# A nanobody against a GmrSD domain, one replacement at a time

The starting design is a nanobody that rests all three CDR loops and part of its framework on its target, a GmrSD restriction endonucleases C-terminal domain-containing protein.

Target sequence: MVTDSSCAATSGTWVSPYDNLTVTSASSLDIDHIVPLAEAWDSGASAWTTAQRQAFANDVTRPQLLAVSASTNRSKGDKDPAEWLPPVTGYRCTYVRAWVQVKYYYNLSVDSAEKTALSNVLAGC

Starting nanobody: EVQLLESGGGEVQPGGSLRLSCAASGFMSSFKRISWYRQAPGKQREWVSTIKRRGGKLYAESVKGRFTISRDNAKNTLYLQMSSLRAEDTAVYYCAKPRDIDDDSGSFGEFQHYWGQGTLVTVKP

In silico complex, binder last:
Amino acid sequence: MVTDSSCAATSGTWVSPYDNLTVTSASSLDIDHIVPLAEAWDSGASAWTTAQRQAFANDVTRPQLLAVSASTNRSKGDKDPAEWLPPVTGYRCTYVRAWVQVKYYYNLSVDSAEKTALSNVLAGC
Amino acid sequence: EVQLLESGGGEVQPGGSLRLSCAASGFMSSFKRISWYRQAPGKQREWVSTIKRRGGKLYAESVKGRFTISRDNAKNTLYLQMSSLRAEDTAVYYCAKPRDIDDDSGSFGEFQHYWGQGTLVTVKP
Repeated sequence: MVTDSSCAATSGTWVSPYDNLTVTSASSLDIDHIVPLAEAWDSGASAWTTAQRQAFANDVTRPQLLAVSASTNRSKGDKDPAEWLPPVTGYRCTYVRAWVQVKYYYNLSVDSAEKTALSNVLAGC
Repeated sequence: EVQLLESGGGEVQPGGSLRLSCAASGFMSSFKRISWYRQAPGKQREWVSTIKRRGGKLYAESVKGRFTISRDNAKNTLYLQMSSLRAEDTAVYYCAKPRDIDDDSGSFGEFQHYWGQGTLVTVKP
């Protein structure tokens, strides 16, 4: 797929890590926040400055951003690991490690159900 | 549209306790997140606590161990049990429910909430 002079979608293929679907249109991809913005807000980001929140949302150094199929990303929504994990079981260790890394780096809180779900996945890693 | 109405505010001595209530229209069981915020005179509104649909509870560091959030889905009511109250807890307390928006679409800059009118808590000096 070829796009106009704006920074719109380009042609290519991507295998979405959440569901192993092959995506050939940029309009079918989302850039997912591993820790969703709503989760971060309620975990401590509401107390940050605008600049700190922007750094979180756009972080390319921690494993916060991932290109995935739009369909599975919408199923994830703002859910934490107690509510949702990637359908592809082989990706779950990577997902949970990313979640923990991001929350640790940013000093975000973890609730008890979320901690249990993270621990359960990590035990098999 | 969601309507929220707080009650239970009043005057209390330092070290005392109060229980705030927030009555919601609609079905509270469908809310992914619902929160308490507070605003002291001359200060920005600040997040206090959130309860997630599956019962996960998050607290601001300043209230952790002293405040307990809960909800009764059958009564469509959110609660905040406050204990060991201090002068700095004096504020108007609001319950808030975030609007249902696609949280992976961009940025924190457009987080919108339905708000109640607030209930005043005064902790005497």

The binder's R33 (CDR1) and its K52 and R53 (CDR2) form salt bridges with an acidic target surface. In CDR3, F108 nestles among target L37, W41 and F56, while framework Y37 and W47 meet target W41 and D42. Numbering is sequential along each chain and follows no antibody scheme.

All structures and binding outcomes here are computed predictions, not measurements. Each design is made from, and compared with, the best so far, called the reference.

## Design 1: R33→Y

In CDR1, R33 forms salt bridges with target E39, D42 and D78. Does the R33→Y variant hold on to the target more tightly?

Prediction: Seemingly not; its grip loosens greatly.

No reliable pose emerges. Tyrosine may fail because it gives up the charge while remaining bulky. The starting design stays the reference.

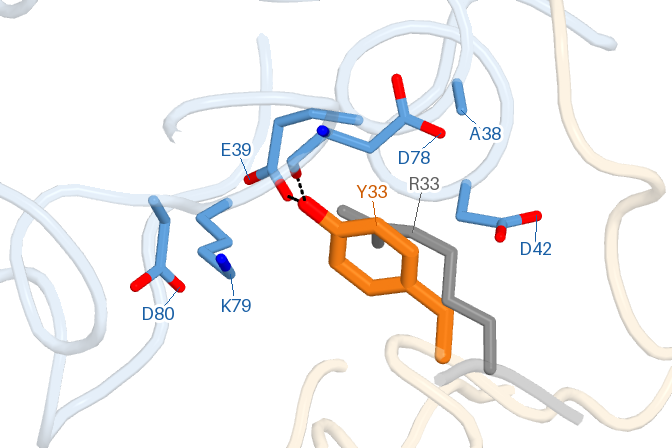
R33→Y near target E39, D42 and D78, with the old side chain gray, the new one orange and target residues blue. Dashes in these pictures mark polar contacts in a single prediction; the description keeps to bonds found in a majority of the models.

## Design 2: G56→K

G56 in CDR2 only grazes target D111. Which word suits the G56→K variant's binding: stronger or weaker?

Prediction: Weaker.

The binder's placement becomes uncertain, so contacts offer no explanation. Perhaps the loop needs glycine's flexibility or small size. G56 stays.

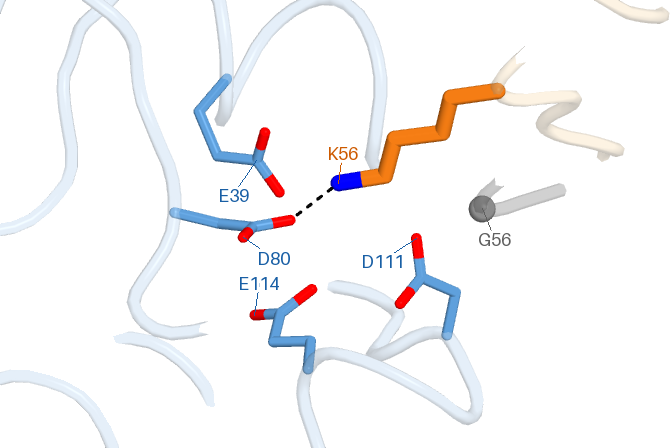
G56→K with target E39, D80, D111 and E114.

## Design 3: R54→S

R54 in CDR2 hydrogen-bonds to the backbone of target A82 and leans against E83. Is the R54→S variant a weaker or stronger partner?

Prediction: Stronger, it appears.

Serine keeps the contact with target E83 but loses the hydrogen bond. A short side chain may fit this spot more easily. This design becomes the reference.

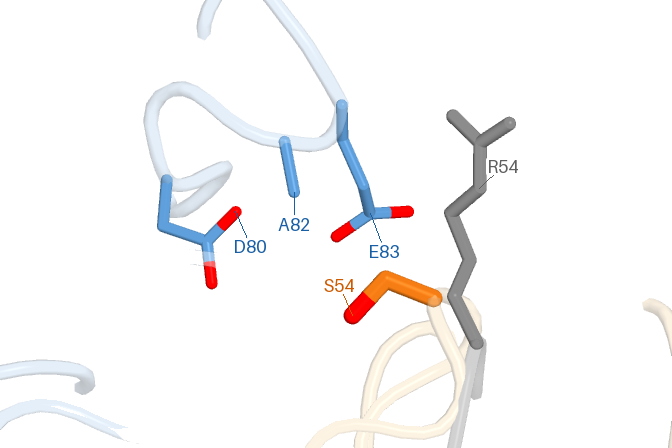
R54→S beside target D80, A82 and E83.

## Design 4: R33→A

Besides its salt bridges to target E39, D42 and D78, binder R33 touches target A38 and hydrogen-bonds to the D78 backbone. Is the R33→A variant a stronger binder?

Prediction: Yes, stronger.

The binder shifts, setting A33 against target D42. Neighboring binder K32 gains contact with target A38 and a salt bridge to E39, while binder Y37 and T50 lose hydrogen bonds and W47 leaves target D42. Unlike tyrosine, alanine probably makes room for this arrangement. The new reference carries R33→A/R54→S.

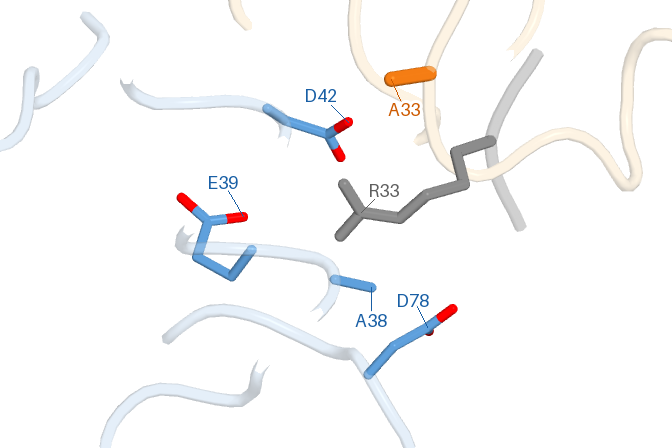
R33→A with target A38, E39, D42 and D78.

## Design 5: G106→T

G106 in CDR3 brushes target H33, L37, A57 and N58. How does G106→T alter the interaction?

Prediction: It leaves the interaction essentially unaltered.

The binder's backbone gains hydrogen bonds from T106 to target N58 and from D103 to target H33, but D104 loses its bond to target N73. These changes may cancel. G106 stays.

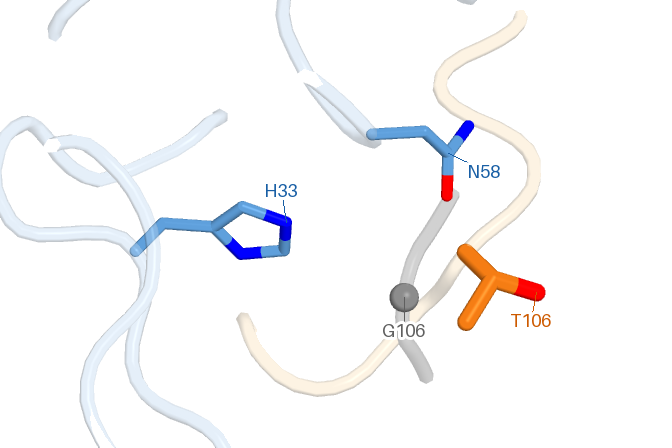
G106→T beside target H33 and N58.

## Design 6: R53→K

Binder R53, in CDR2, forms salt bridges with target D78 and E83. Would you expect R53→K to help the binder engage?

Prediction: No, it should hinder engagement severely.

Lysine finds no lasting contact, the binder shifts, and its K32 leaves target A38 and E39. Positive charge alone seems insufficient; spanning both acids may take arginine's broad guanidinium group. The reference stands.

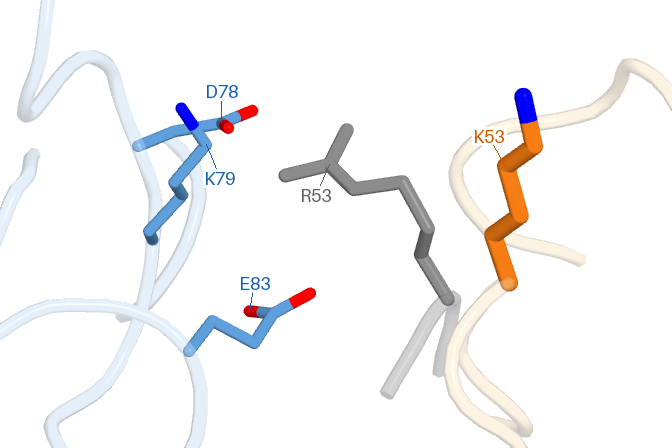
R53→K near target D78, K79 and E83.

## Design 7: G106→D

Binder G106 lies loosely beside target H33 and N58. Does the G106→D variant hold on more tightly?

Prediction: Seemingly not; its grip stays similar.

Like threonine, aspartate hydrogen-bonds to target N58 through its own backbone, suggesting that the side chain matters little here. Glycine is retained.

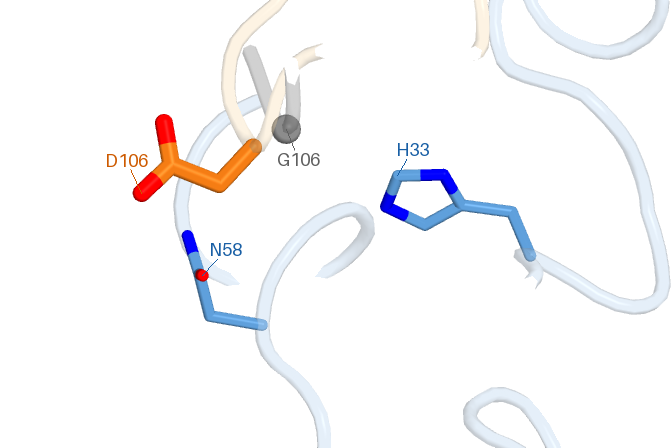
G106→D with target H33 and N58.

## Design 8: K57→H

K57 in CDR2 skims target D111 and S112. Is stronger or weaker the word for binding after K57→H?

Prediction: Neither; about equal.

Histidine hydrogen-bonds to target S112 through both backbone and side chain. Binder K52 gains a hydrogen bond to target S43 but loses its salt bridge to D80, which may offset the gains. K57 stays.

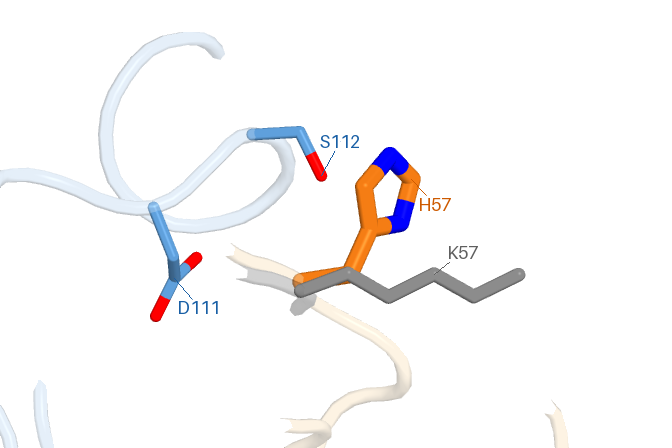
K57→H beside target D111 and S112.

## Design 9: S54→R

Binder S54 rests against target E83. S54→R restores the original arginine, now with alanine at binder position 33. Is this variant a weaker or stronger partner?

Prediction: Much weaker, it appears.

Arginine touches target E83 without forming a salt bridge or recovering its bond to A82. The contacts do not explain so large a drop, though both comparisons at this position favor serine, which is kept.

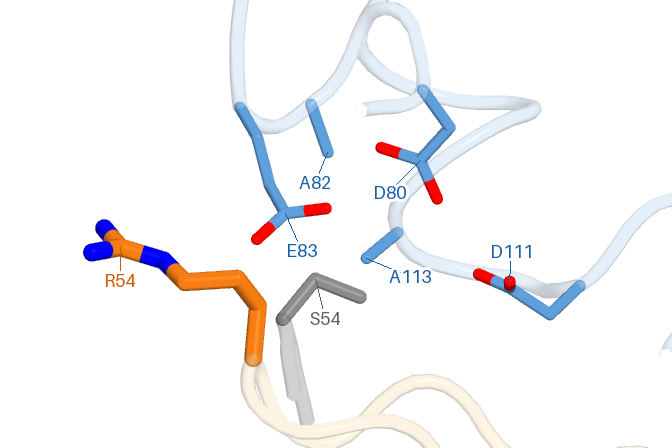
S54→R near target D80, A82 and E83.

## Design 10: R53→I

Binder R53 lies against target E83 and pairs with both its charge and that of D78. Is the R53→I variant a stronger binder?

Prediction: No, it is a far weaker binder.

Isoleucine still touches target E83 but cannot form salt bridges. The binder moves, regaining framework contacts while its K32 loses target A38 and E39. Nonpolar contact seems a poor substitute, and R53 remains.

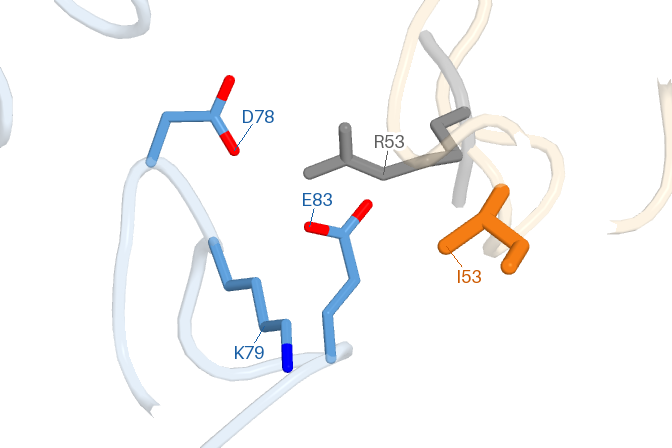
R53→I with target D78, K79 and E83.

## Design 11: K52→R

K52 in CDR2 forms salt bridges with target E39, D80, D111 and E114, close to the target's positive K103. How does K52→R alter the interaction?

Prediction: The interaction is diminished.

Arginine adds hydrogen bonds to target S43 and the E39 backbone but loses the D80 bridge. Binder K32 also loses its bridge to target D42, and binder D104 its bond to target N73. The slimmer lysine probably fits this acidic cluster better, and it stays.

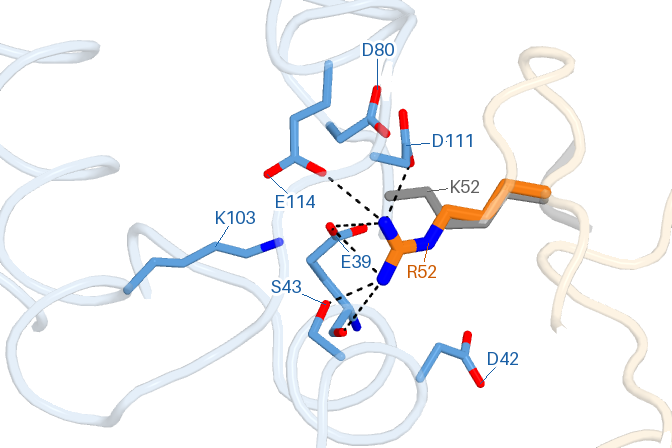
K52→R among target E39, S43, D80, K103, D111 and E114.

## Design 12: K32→S

K32 in CDR1 lies along target A38, E39 and D78, with salt bridges to E39 and D42. Would you expect K32→S to help engagement?

Prediction: No, it should hinder it greatly.

Serine hydrogen-bonds to target D78, while binder R53 loses its bridge to that residue. Serine likely lacks the reach and charge needed here. The reference is unchanged.

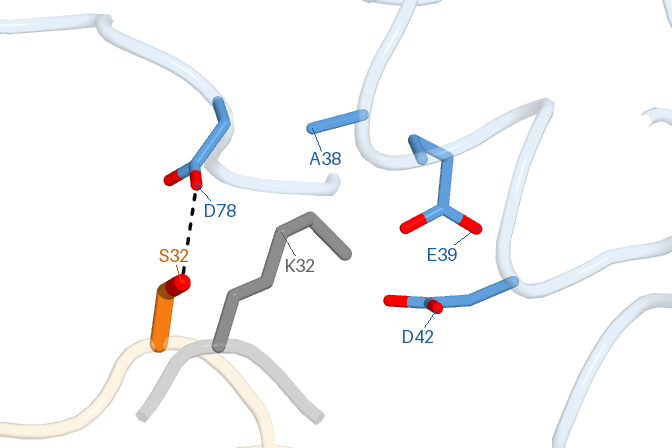
K32→S near target A38, E39, D42 and D78.

## Design 13: R53→D

This replacement reverses the charge of the binder residue that bridges target D78 and E83. Does the R53→D variant hold on more tightly?

Prediction: Seemingly not; its grip loosens sharply.

Aspartate sits near target E83, which probably repels it. As with lysine and isoleucine, the binder shifts and its K32 leaves target A38 and E39, suggesting that arginine anchors the whole arrangement. R53 is kept.

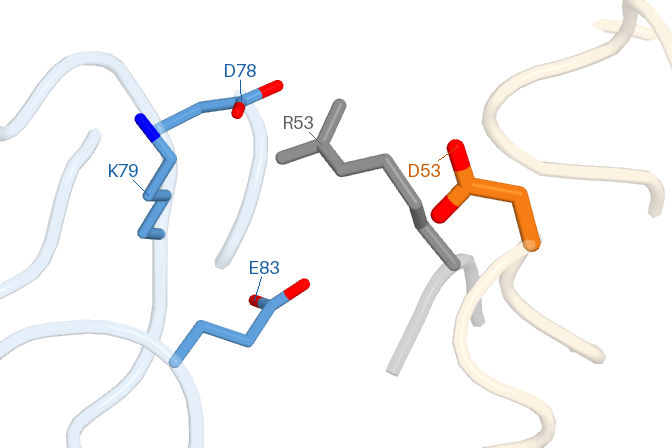
R53→D beside target D78, K79 and E83.

## Design 14: K57→L

Binder K57 makes only glancing contact with target D111 and S112. Which describes binding after K57→L: stronger or weaker?

Prediction: Neither; about equal.

Leucine grazes the same residues. Together with the histidine result, this suggests that the charge here is dispensable. The reference keeps lysine.

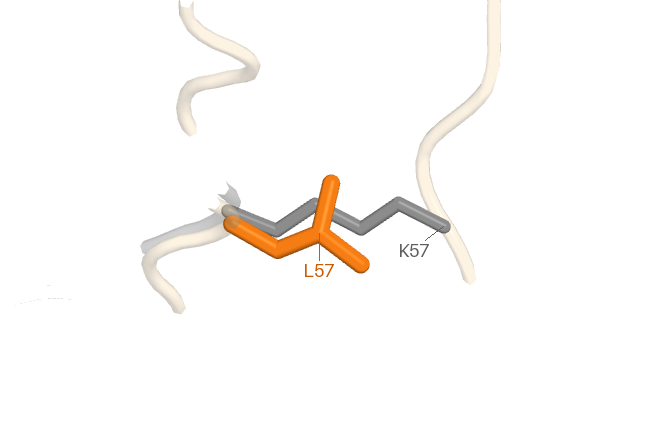
K57→L, with no target residue close enough to be drawn.

## Design 15: I101→V

I101 in CDR3 sits against target L37, A38 and W41. Is the I101→V variant a stronger binder?

Prediction: No, it binds about as well.

The shorter valine makes no consistent target contact, so isoleucine's packing seems to contribute little. I101 stays.

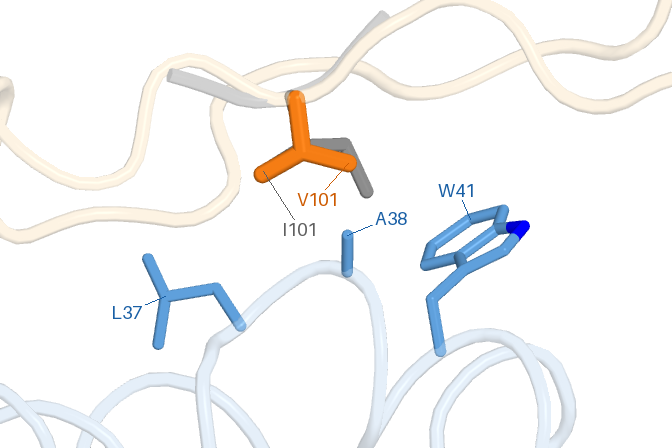
I101→V with target L37, A38 and W41.

## Design 16: K32→A

Binder K32 pairs with target E39 and D42 and also touches A38 and D78. Is the K32→A variant a weaker or stronger partner?

Prediction: Far weaker, it appears.

Alanine has no stable contact with the target. Binder A33 leaves target D42, binder R53 loses its bridge to target D78, and binder S54 leaves target E83. Framework contacts return but, as with serine, apparently cannot make up for the long, charged side chain. K32 stays.

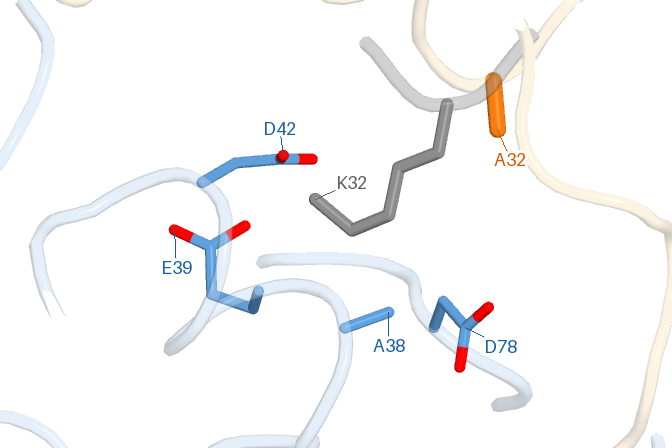
K32→A beside target A38, E39, D42 and D78.

## The final design

The best overall is design 4, R33→A/R54→S. Its interface is modelled with confidence, and it is predicted to bind far better than the starting nanobody.

Final sequence: EVQLLESGGGEVQPGGSLRLSCAASGFMSSFKAISWYRQAPGKQREWVSTIKRSGGKLYAESVKGRFTISRDNAKNTLYLQMSSLRAEDTAVYYCAKPRDIDDDSGSFGEFQHYWGQGTLVTVKP

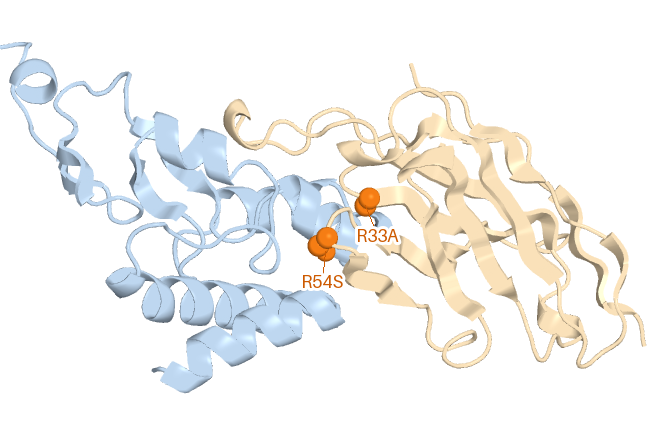
The final complex, with the target pale blue, the binder pale orange and the R33→A/R54→S side chains as orange spheres.

## What this target wants from a binder

The predictions favor particular positive side chains on the acidic surface: lysine at binder position 32 for target E39 and D42, lysine at 52 for target E39, D80, D111 and E114, and arginine at 53 for target D78 and E83. Beside these they favor small residues, alanine at 33 and serine at 54.

In CDR3, P98, F108, F111 and H113 gather around target W41. Ring-shaped side chains plausibly suit this largely nonpolar patch, though no design tests those positions. Binder positions 57, 101 and 106 tolerate the replacements tried, without predicted gain.

The predictions argue against shortening binder K32, replacing binder R53, or placing tyrosine at 33, arginine at 54 or lysine at 56. Even a swap between lysine and arginine at 52 or 53, which preserves the charge, is expected to weaken binding.